The target was putative molybdopterin converting factor, subunit 1, from Lentilactobacillus parafarraginis.

Target sequence: MMEVPIKLFAMLQEQLGPEVVISLPDSVTPSLIKTAMATVYPTAKASIDTARVAINQTFAVENQRYRLTAHDEVAIIPPVSGG

Starting antibody Fv (VH and VL, each numbered sequentially): VH: EVKLHQSGAELVNPGASVKISCKAPGYSITKDATEWVKQRPGHGLEWIGEIYALYGFTNYNEKFKDKATFTADTSSNTAYMQLSSLTSDDSAVYYCAKDEITYWGQGTTVTVSS VL: DIELTQSPSSMYASLGERVTITCKASQDINDMLNWFQQKPGKSPKTLIYHASNLKDGVPSRFSGSGSGQDYSLIISSLEFEDMGIYYCLQFFSLPFTFGGGTKLELK

The predicted pose of the binder on its target:
């Protein structure tokens, strides 16, 4: 278990602020990160569900496992034309 | 050394269900995923799927998505796998594993009788 | 799905021999590969994790090497207790997949 800062943008930033901290296992997938966020912040679930996860400024591959360290940067990036 | 303890062997009728438990004293089930693995005699090892107990998040191997259901009880520090609609193809040894499959349970033998 | 091809599928070796077992992945798996030993009637025992790290309590005659798609388990000097079946596992991409196994028997 580690406490991971999650950078937020656009409507997620407006709803929750520029950064939140959530508990994650050391080894994660993008879907796990989004599920954890939606569990901690259920009112943002719709916005989280449409967003993509980025790790170290690269969009994460959906079925790929990532072993996070304290040096890794995690972001949740909503679609640009959320309408 | 992490020691995983699984529930005992099961002898069951076709069409029944079984629920296998997995716990590790002193190792929180919320620390990482609990992985589930099937081994049939003469058939290598197959990953069934995983559960992250903290968030109730599951990933299933497509092959097993209609066969296995994962749950966890954080208050008892126990992960579970339920196997449903059992057939002879489900007769196997089932393992739980932790820490990216570096710690293994002792295995649970399921035998589906005729 | 990532396929792991183990070679050989079975082999005989003499005590004291150097044994090499290989595992080839169908794509780069970034060293996210474990090696296990399984003896009849027992659960798998982890020997090597993350391609090259020796698990605590495993004899130093075992080692792991490789990167990318090509990985090896090496036993520097075979002992009688090393008989069994050896498996590799990738945990880079879902679904996780195992190699088909290598049965190691003594001459």
């Amino acid at each position: 278990m580690m406490e991971v800062p999650i950078k937020l943008f656009a409507m997620l930033q407006e709803q929750l602020g520029p950064e939140v901290v959530i508990s994650l296992p050391d080894s994660v997938t993008p879907s796990l990160i989004k599920t954890a966020m939606a569990t901690v912040y259920p009112t943002a679930k719709a916005s989280i569900d449409t967003a993509r996860v980025a790790i170290n400024q690269t969009f994460a591959v959906e079925n790929q496992r990532y072993r996070l360290t304290a040096h890794d940067e995690v972001a949740i990036i909503p679609p640009v034309s959320g309408g | 050394e992490v020691k995983l303890h699984q529930s005992g062997a099961e002898l069951v009728n076709p069409g029944a269900s079984v629920k296998i438990s997995c716990k590790a004293p002193g190792y929180s089930i919320t620390k990482d995923a609990t992985e589930w693995v099937k081994q049939r005699p003469g058939h290598g090892l197959e990953w069934i799927g995983e559960i992250y107990a903290l968030y109730g998040f599951t990933n299933y191997n497509e092959k097993f998505k209609d066969k296995a259901t994962f749950t966890a009880d954080t208050s008892s520090n126990t992960a579970y796998m339920q196997l449903s609609s059992l057939t002879s193809d489900d007769s196997a040894v089932y393992y739980c594993a932790k820490d990216e499959i570096t710690y293994w349970g002792q295995g649970t033998t399921v035998t589906v009788s005729s | 799905d990532i396929e792991l091809t183990q070679s050989p599928s079975s082999m005989y070796a003499s005590l004291g021999e150097r044994v090499t077992i290989t595992c080839k992945a169908s794509q780069d798996i970034n060293d996210m590969l474990n090696w296990f030993q399984q003896k009849p009637g027992k659960s798998p025992k982890t020997l090597i994790y993350h391609a090259s790290n020796l698990k605590d309590g495993v004899p130093s005659r075992f080692s792991g090497s490789g990167s990318g798609q090509d990985y090896s388990l090496i036993i520097s000097s075979l002992e009688f207790e090393d008989m069994g079946i050896y498996y590799c596992l990738q945990f880079f991409s879902l679904p996780f997949t195992f190699g088909g196994g290598t049965k190691l028997e003594l001459k």

All structures were modeled rather than measured, and every effect on binding should be read as a prediction drawn from them.

The first design carried VH Y55N + VL M32D. In the starting Fv, VH Y55 hydrogen-bonded to the backbone of target S23 and lay against S23, A36 and T39, while VL M32 rested on target R65. For this variant, the predicted strength of binding shrank sharply. The complex could not be modeled reliably, so the new contacts were unknown. Loss of the tyrosine's broad contact surface was one plausible cause, but the two mutations could not be separated, and neither was kept.

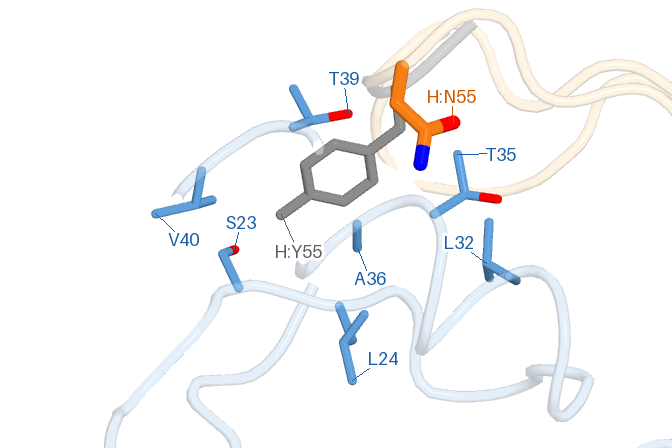
VH Y55N is shown near target S23, A36 and T39, with the old side chain in gray, the new one in orange and target residues in blue. Each close-up shows one of several predicted models, with close polar atoms joined by dashes; the description keeps to bonds found in a majority of the models.

The next design, also built on the starting Fv, was VH E100W + VL M32Y. VH E100 had formed a hydrogen bond with target S27 and a salt bridge with R67, and VL M32 had contacted target R65. After these mutations, the binder showed a large loss in predicted affinity relative to the parent, the best design so far. Again no dependable binding geometry emerged. Removing a negative charge and adding two bulky rings near the target's arginines may both have contributed.

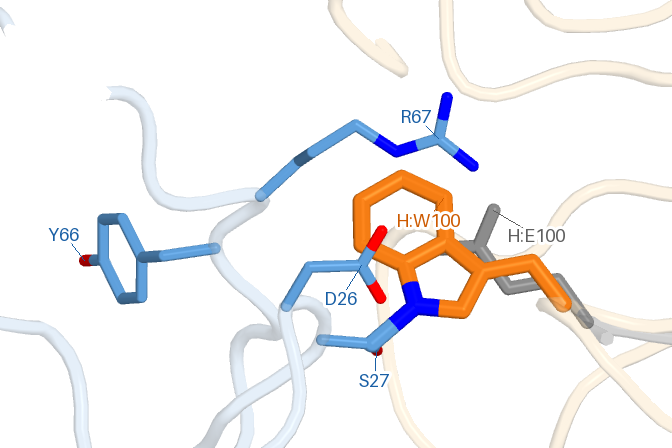
VH E100W is shown with target D26, S27, Y66 and R67.

VH E100P changed only the glutamate that engaged target S27 and R67. Where this mutation was made, computed affinity fell, and the parent was retained. The proline made no persistent contact with the target. Its side chain can neither accept a hydrogen bond nor pair with arginine, which suggested that this position needed a carboxylate, although proline may also have distorted CDR-H3.

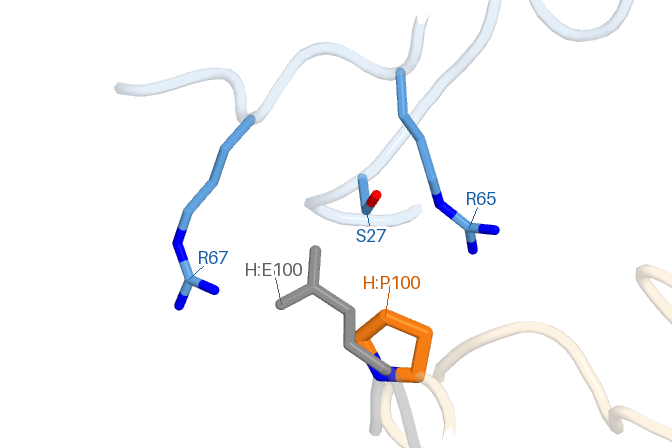
VH E100P is shown with target S27, R65 and R67.

VH T30F replaced a CDR-H1 threonine that only grazed target M1. For this variant, the modeled strength of binding stayed about the same, and the mutation was not adopted. The phenylalanine likewise only brushed M1, so the position probably lay too far out for a larger side chain to matter.

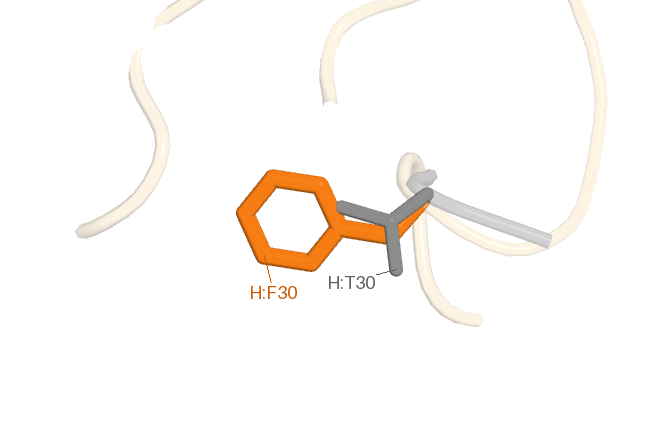
VH T30F is shown with no target residue close enough to be drawn.

VL S93M altered a CDR-L3 serine in marginal contact with target N63. After this mutation, the binder showed a gain in predicted affinity, and the design became the parent. The methionine lay against both N63 and Q64 in a target loop. Its long, flexible side chain probably helped in this background by covering surface that serine could not reach, since even polar residues offer methylene groups and flat amide faces for packing.

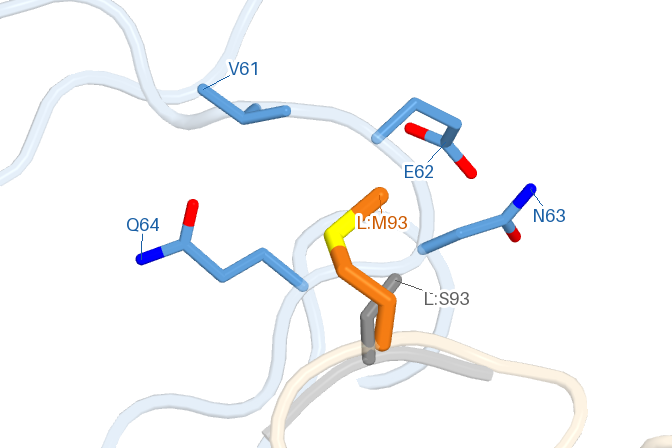
VL S93M is shown with target V61, E62, N63 and Q64.

VH L54V shortened a CDR-H2 leucine that contacted target M1 and S23. With valine in place, predicted affinity was essentially preserved, and the parent was unchanged. The valine touched target M1 and P25. Elsewhere, VH Y55 lost its packing against target S23, while VL M93 reached target V61. These small gains and losses appeared to cancel.

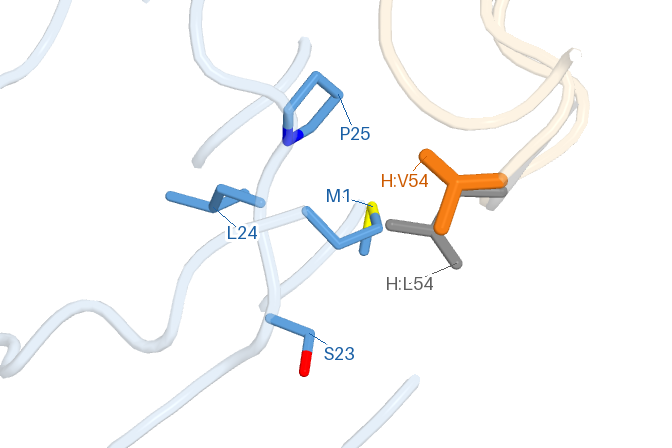
VH L54V is shown with target M1, S23, L24 and P25.

VH Y52D replaced a CDR-H2 tyrosine that sat against target P25 and L32 and hydrogen-bonded to R65 and the backbone of S27. For this variant, the computed strength of binding persisted at about the parent's level. The aspartate kept only the contact with L32, so the contacts did not explain the result. A negative charge near target R65 may have offered some compensation. The tyrosine was retained.

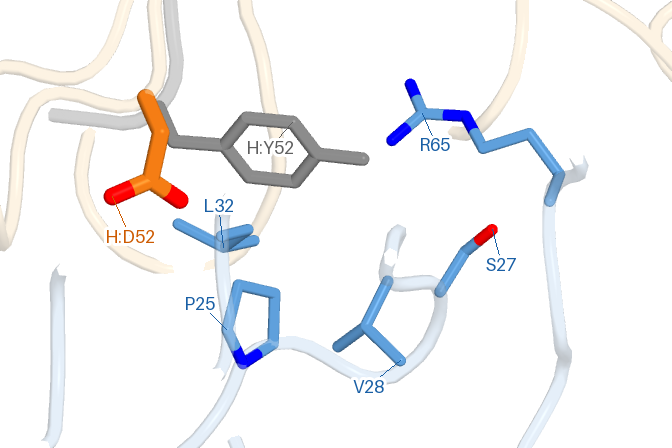
VH Y52D is shown with target P25, S27, L32 and R65.

VH E100D removed one methylene group from the acidic residue that bonded to target S27 and R67. After this mutation, the binder gained predicted affinity over the parent, and the design was carried forward. The aspartate kept both interactions and added a salt bridge to target R65, while VL M93 picked up a contact with target V61. The shorter side chain apparently placed its charge where both arginines could share it. Together with the proline and tryptophan designs, this suggested that both charge and reach mattered here.

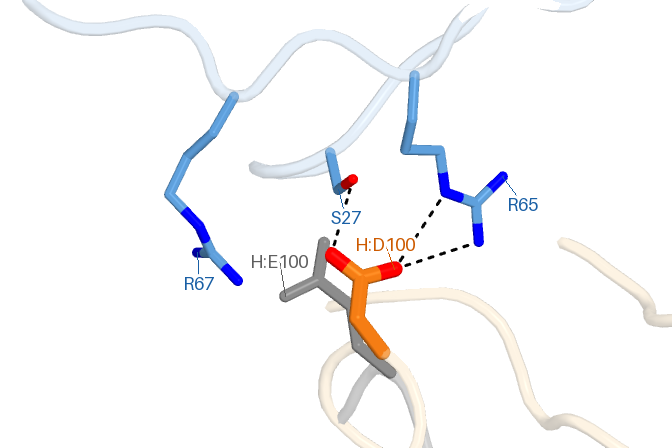
VH E100D is shown with target S27, R65 and R67.

VH K31R + VH F57H changed two loops at once. VH K31 in CDR-H1 had formed a salt bridge with target D26, and VH F57 in CDR-H2 had rested on S31, L32 and T35 of a target helix. Where both mutations were made, modeled affinity climbed, and the design became the parent. VH R31 gave up the salt bridge and only skimmed target M1 and P25. VH H57 kept the helix packing and added hydrogen bonds to target S31 and T35, and VL H50 gained one to target R67. Histidine, a flat ring able to bond with hydroxyl groups, seemed the likelier contributor, but neither mutation was tested alone.

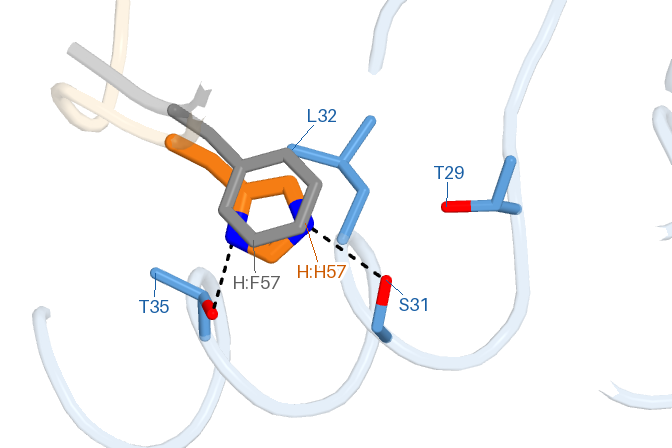
VH F57H is shown with target T29, S31, L32 and T35.

VL M93S restored the original serine in place of the methionine, which now lay along target V61, N63 and Q64. For this variant, the predicted strength of binding held roughly steady. The serine made only glancing contact with N63 and Q64, and VL H50 lost its hydrogen bond to target R67. The contacts did not account for this tolerance, though the methionine may have mattered less once the VH mutations were present. It remained in the parent.

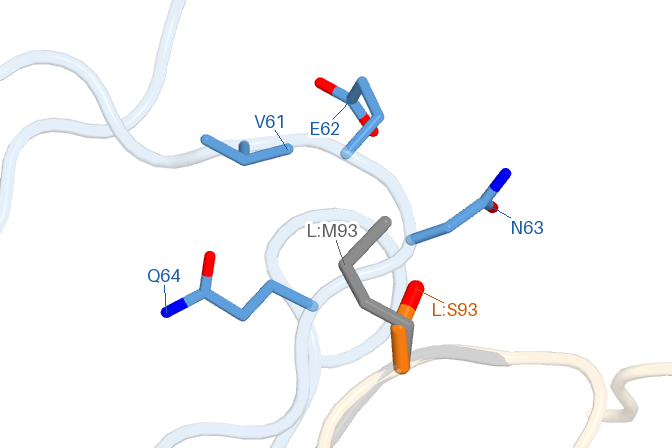
VL M93S is shown with target V61, E62, N63 and Q64.

VH H57I replaced the histidine that covered target S31, L32 and T35 and bonded to the two hydroxyls. After this mutation, the binder showed a loss in computed affinity, and the histidine was kept. The isoleucine still touched L32 and T35 but made no hydrogen bonds. The bond from VL H50 to target R67 also disappeared, as did the packing of VL M93 against target V61 and of VL L94 against target N63. A purely hydrophobic side chain seemed a poorer match for this partly polar helix face.

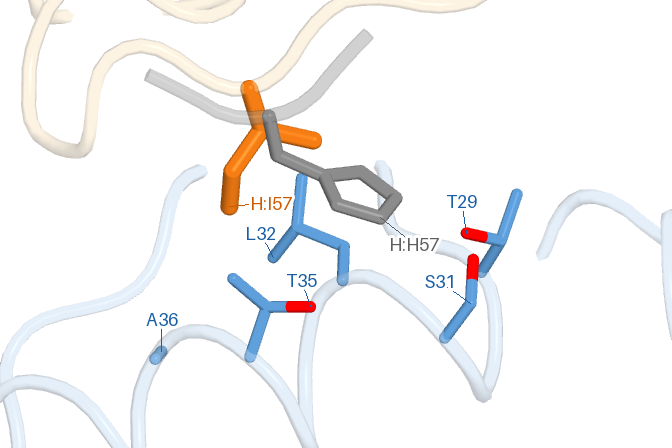
VH H57I is shown with target S31, L32, T35 and A36.

VH H57L + VL M93S replaced both the histidine on the target helix and the methionine beside target V61, N63 and Q64. Where this pair was introduced, predicted affinity dropped below that of the parent. The leucine contacted only target L32, and the serine scarcely reached N63 and Q64. Target R67 lost its salt bridge with VH D100 and its hydrogen bond with VL H50. Because VL M93S alone had been about neutral, the leucine was the probable cause, consistent with a preference for a polar ring at VH position 57.

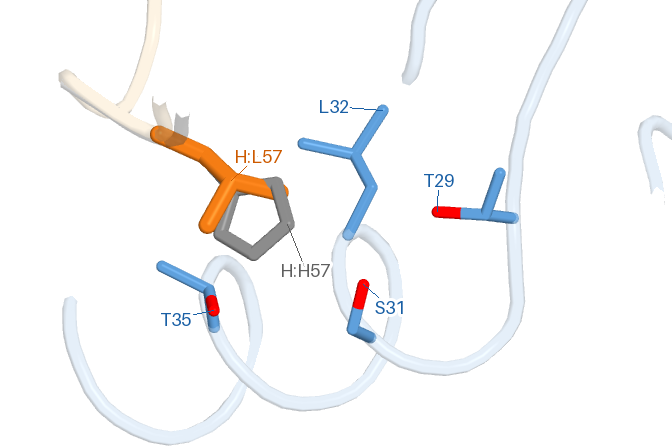
VH H57L is shown with target T29, S31, L32 and T35.

VL F92P altered a CDR-L3 phenylalanine that lay against target Q64 and shared a main-chain hydrogen bond with R65. For this variant, the modeled strength of binding decreased, and the mutation was discarded. The proline kept the main-chain bond but not the contact with Q64. VL M32 also lost its packing against target R65, and VL M93 against target V61. The aromatic ring probably helped seat VL against this whole loop.

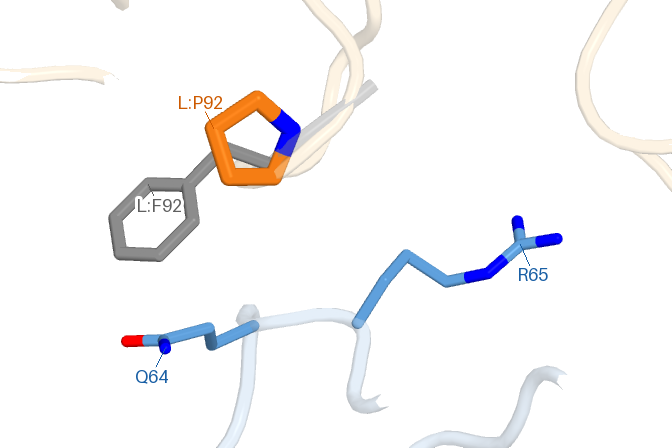
VL F92P is shown with target Q64 and R65.

VH Y52W + VL L94Y enlarged a residue in each chain. VH Y52 had contacted target P25 and L32 and hydrogen-bonded to S27 and R65, while VL L94 had met target N63 through packing and a main-chain hydrogen bond. After these mutations, the binder lost predicted affinity relative to the parent. The tryptophan touched the same target residues without the hydrogen bonds, and VL Y94 kept the N63 interactions while reaching target T29. VH L54 and VH Y55 no longer packed against target S23, and VH D99 lost a salt bridge with target R67. The added bulk may have displaced neighboring residues, but neither mutation was isolated.

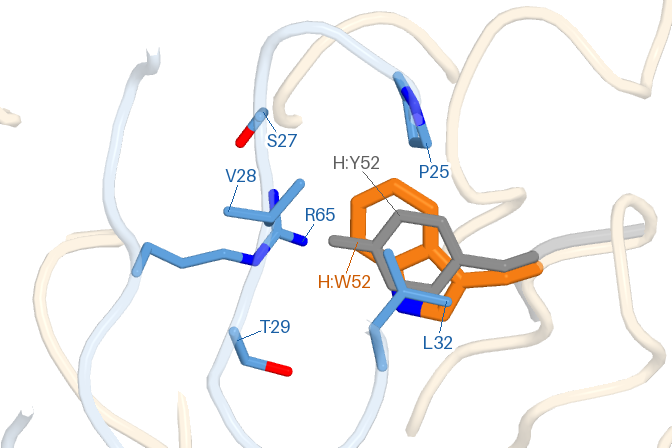
VH Y52W, from the design with VL L94Y, is shown with target P25, S27, L32 and R65.

VH Y52W + VL F92Y combined the same VH mutation with a change to the phenylalanine that contacted target Q64 and the R65 backbone. Where these mutations were made, computed affinity declined, and the parent stood. VL Y92 kept those contacts and added a hydrogen bond to Q64. The tryptophan lay against target P25, L32 and R65 without hydrogen bonds, and VH L54 and VH Y55 again lost their packing against target S23. The recurrence pointed to the tryptophan without proving it responsible. Since aspartate had shed the same hydrogen bonds at no clear cost in an earlier parent, crowding was the more consistent explanation.

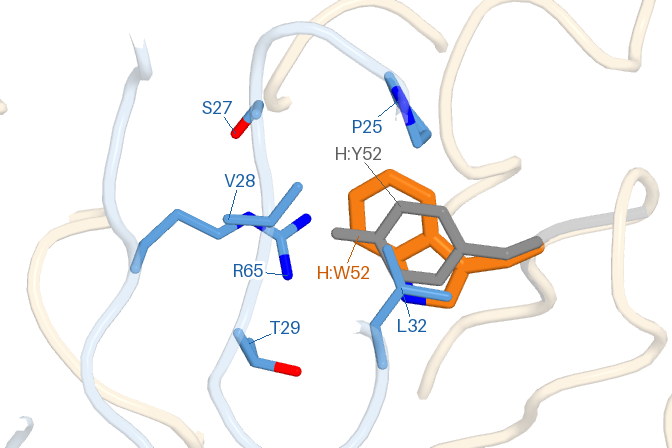
VH Y52W, from the design with VL F92Y, is shown with target P25, S27, L32 and R65.

VH E50Y replaced a CDR-H2 glutamate that formed a salt bridge with target R65. For this variant, the predicted strength of binding was little changed, and the mutation was not adopted. The tyrosine hydrogen-bonded to target T29 instead, while VH Y52 lost its bonds to target S27 and R65 and VH L54 lost contact with target M1. The contacts alone did not explain the parity, although VH E35 and VH D100 may have been enough to balance the charge of R65.

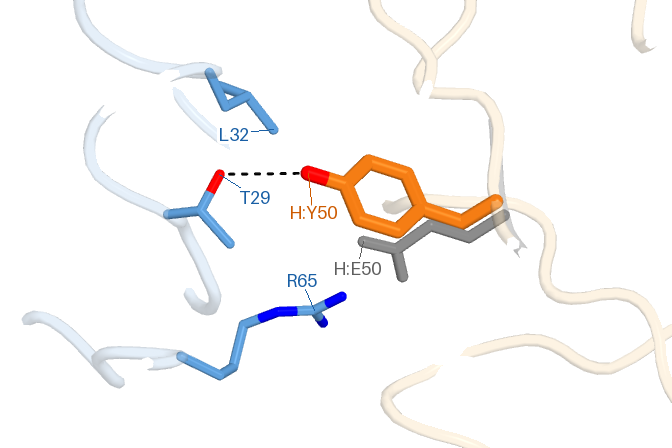
VH E50Y is shown with target T29, L32 and R65.

The best design overall carried VH K31R + VH F57H + VH E100D + VL S93M. It was predicted to bind far more strongly than the starting Fv, and its interface was modeled with confidence.

Final sequence: VH: EVKLHQSGAELVNPGASVKISCKAPGYSITRDATEWVKQRPGHGLEWIGEIYALYGHTNYNEKFKDKATFTADTSSNTAYMQLSSLTSDDSAVYYCAKDDITYWGQGTTVTVSS VL: DIELTQSPSSMYASLGERVTITCKASQDINDMLNWFQQKPGKSPKTLIYHASNLKDGVPSRFSGSGSGQDYSLIISSLEFEDMGIYYCLQFFMLPFTFGGGTKLELK

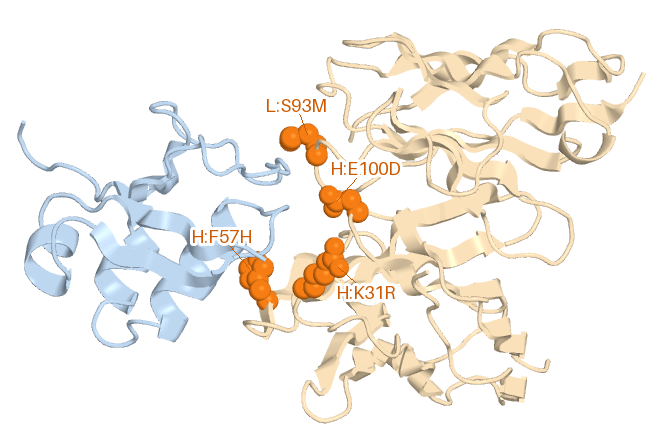
The whole final complex is shown with the target in pale blue, the binder in pale orange and the side chains that differ from the start as orange spheres.

Taken together, the predictions favored acidic side chains around target R65 and R67, especially an aspartate at VH position 100 that reached both. VH E35, VH E50 and VH D99 supplied further salt bridges, although VH E50 could give way to tyrosine. On the target helix, they favored histidine at VH position 57, combining packing with hydrogen bonds to S31 and T35, while VH Y55 covered target A36 and T39. Along the target loop from V61 to R65, they favored main-chain hydrogen bonds from VL positions 92 and 94, an aromatic ring at VL position 92 and, in some backgrounds, methionine at VL position 93.

The single mutations tried at VH positions 30, 52 and 54 made little predicted difference. The models disfavored removing the carboxylate at VH position 100, aliphatic side chains at VH position 57 and proline at VL position 92. On the weaker evidence of paired mutations, they also argued against tryptophan at VH position 52 and against replacing VH Y55 or VL M32.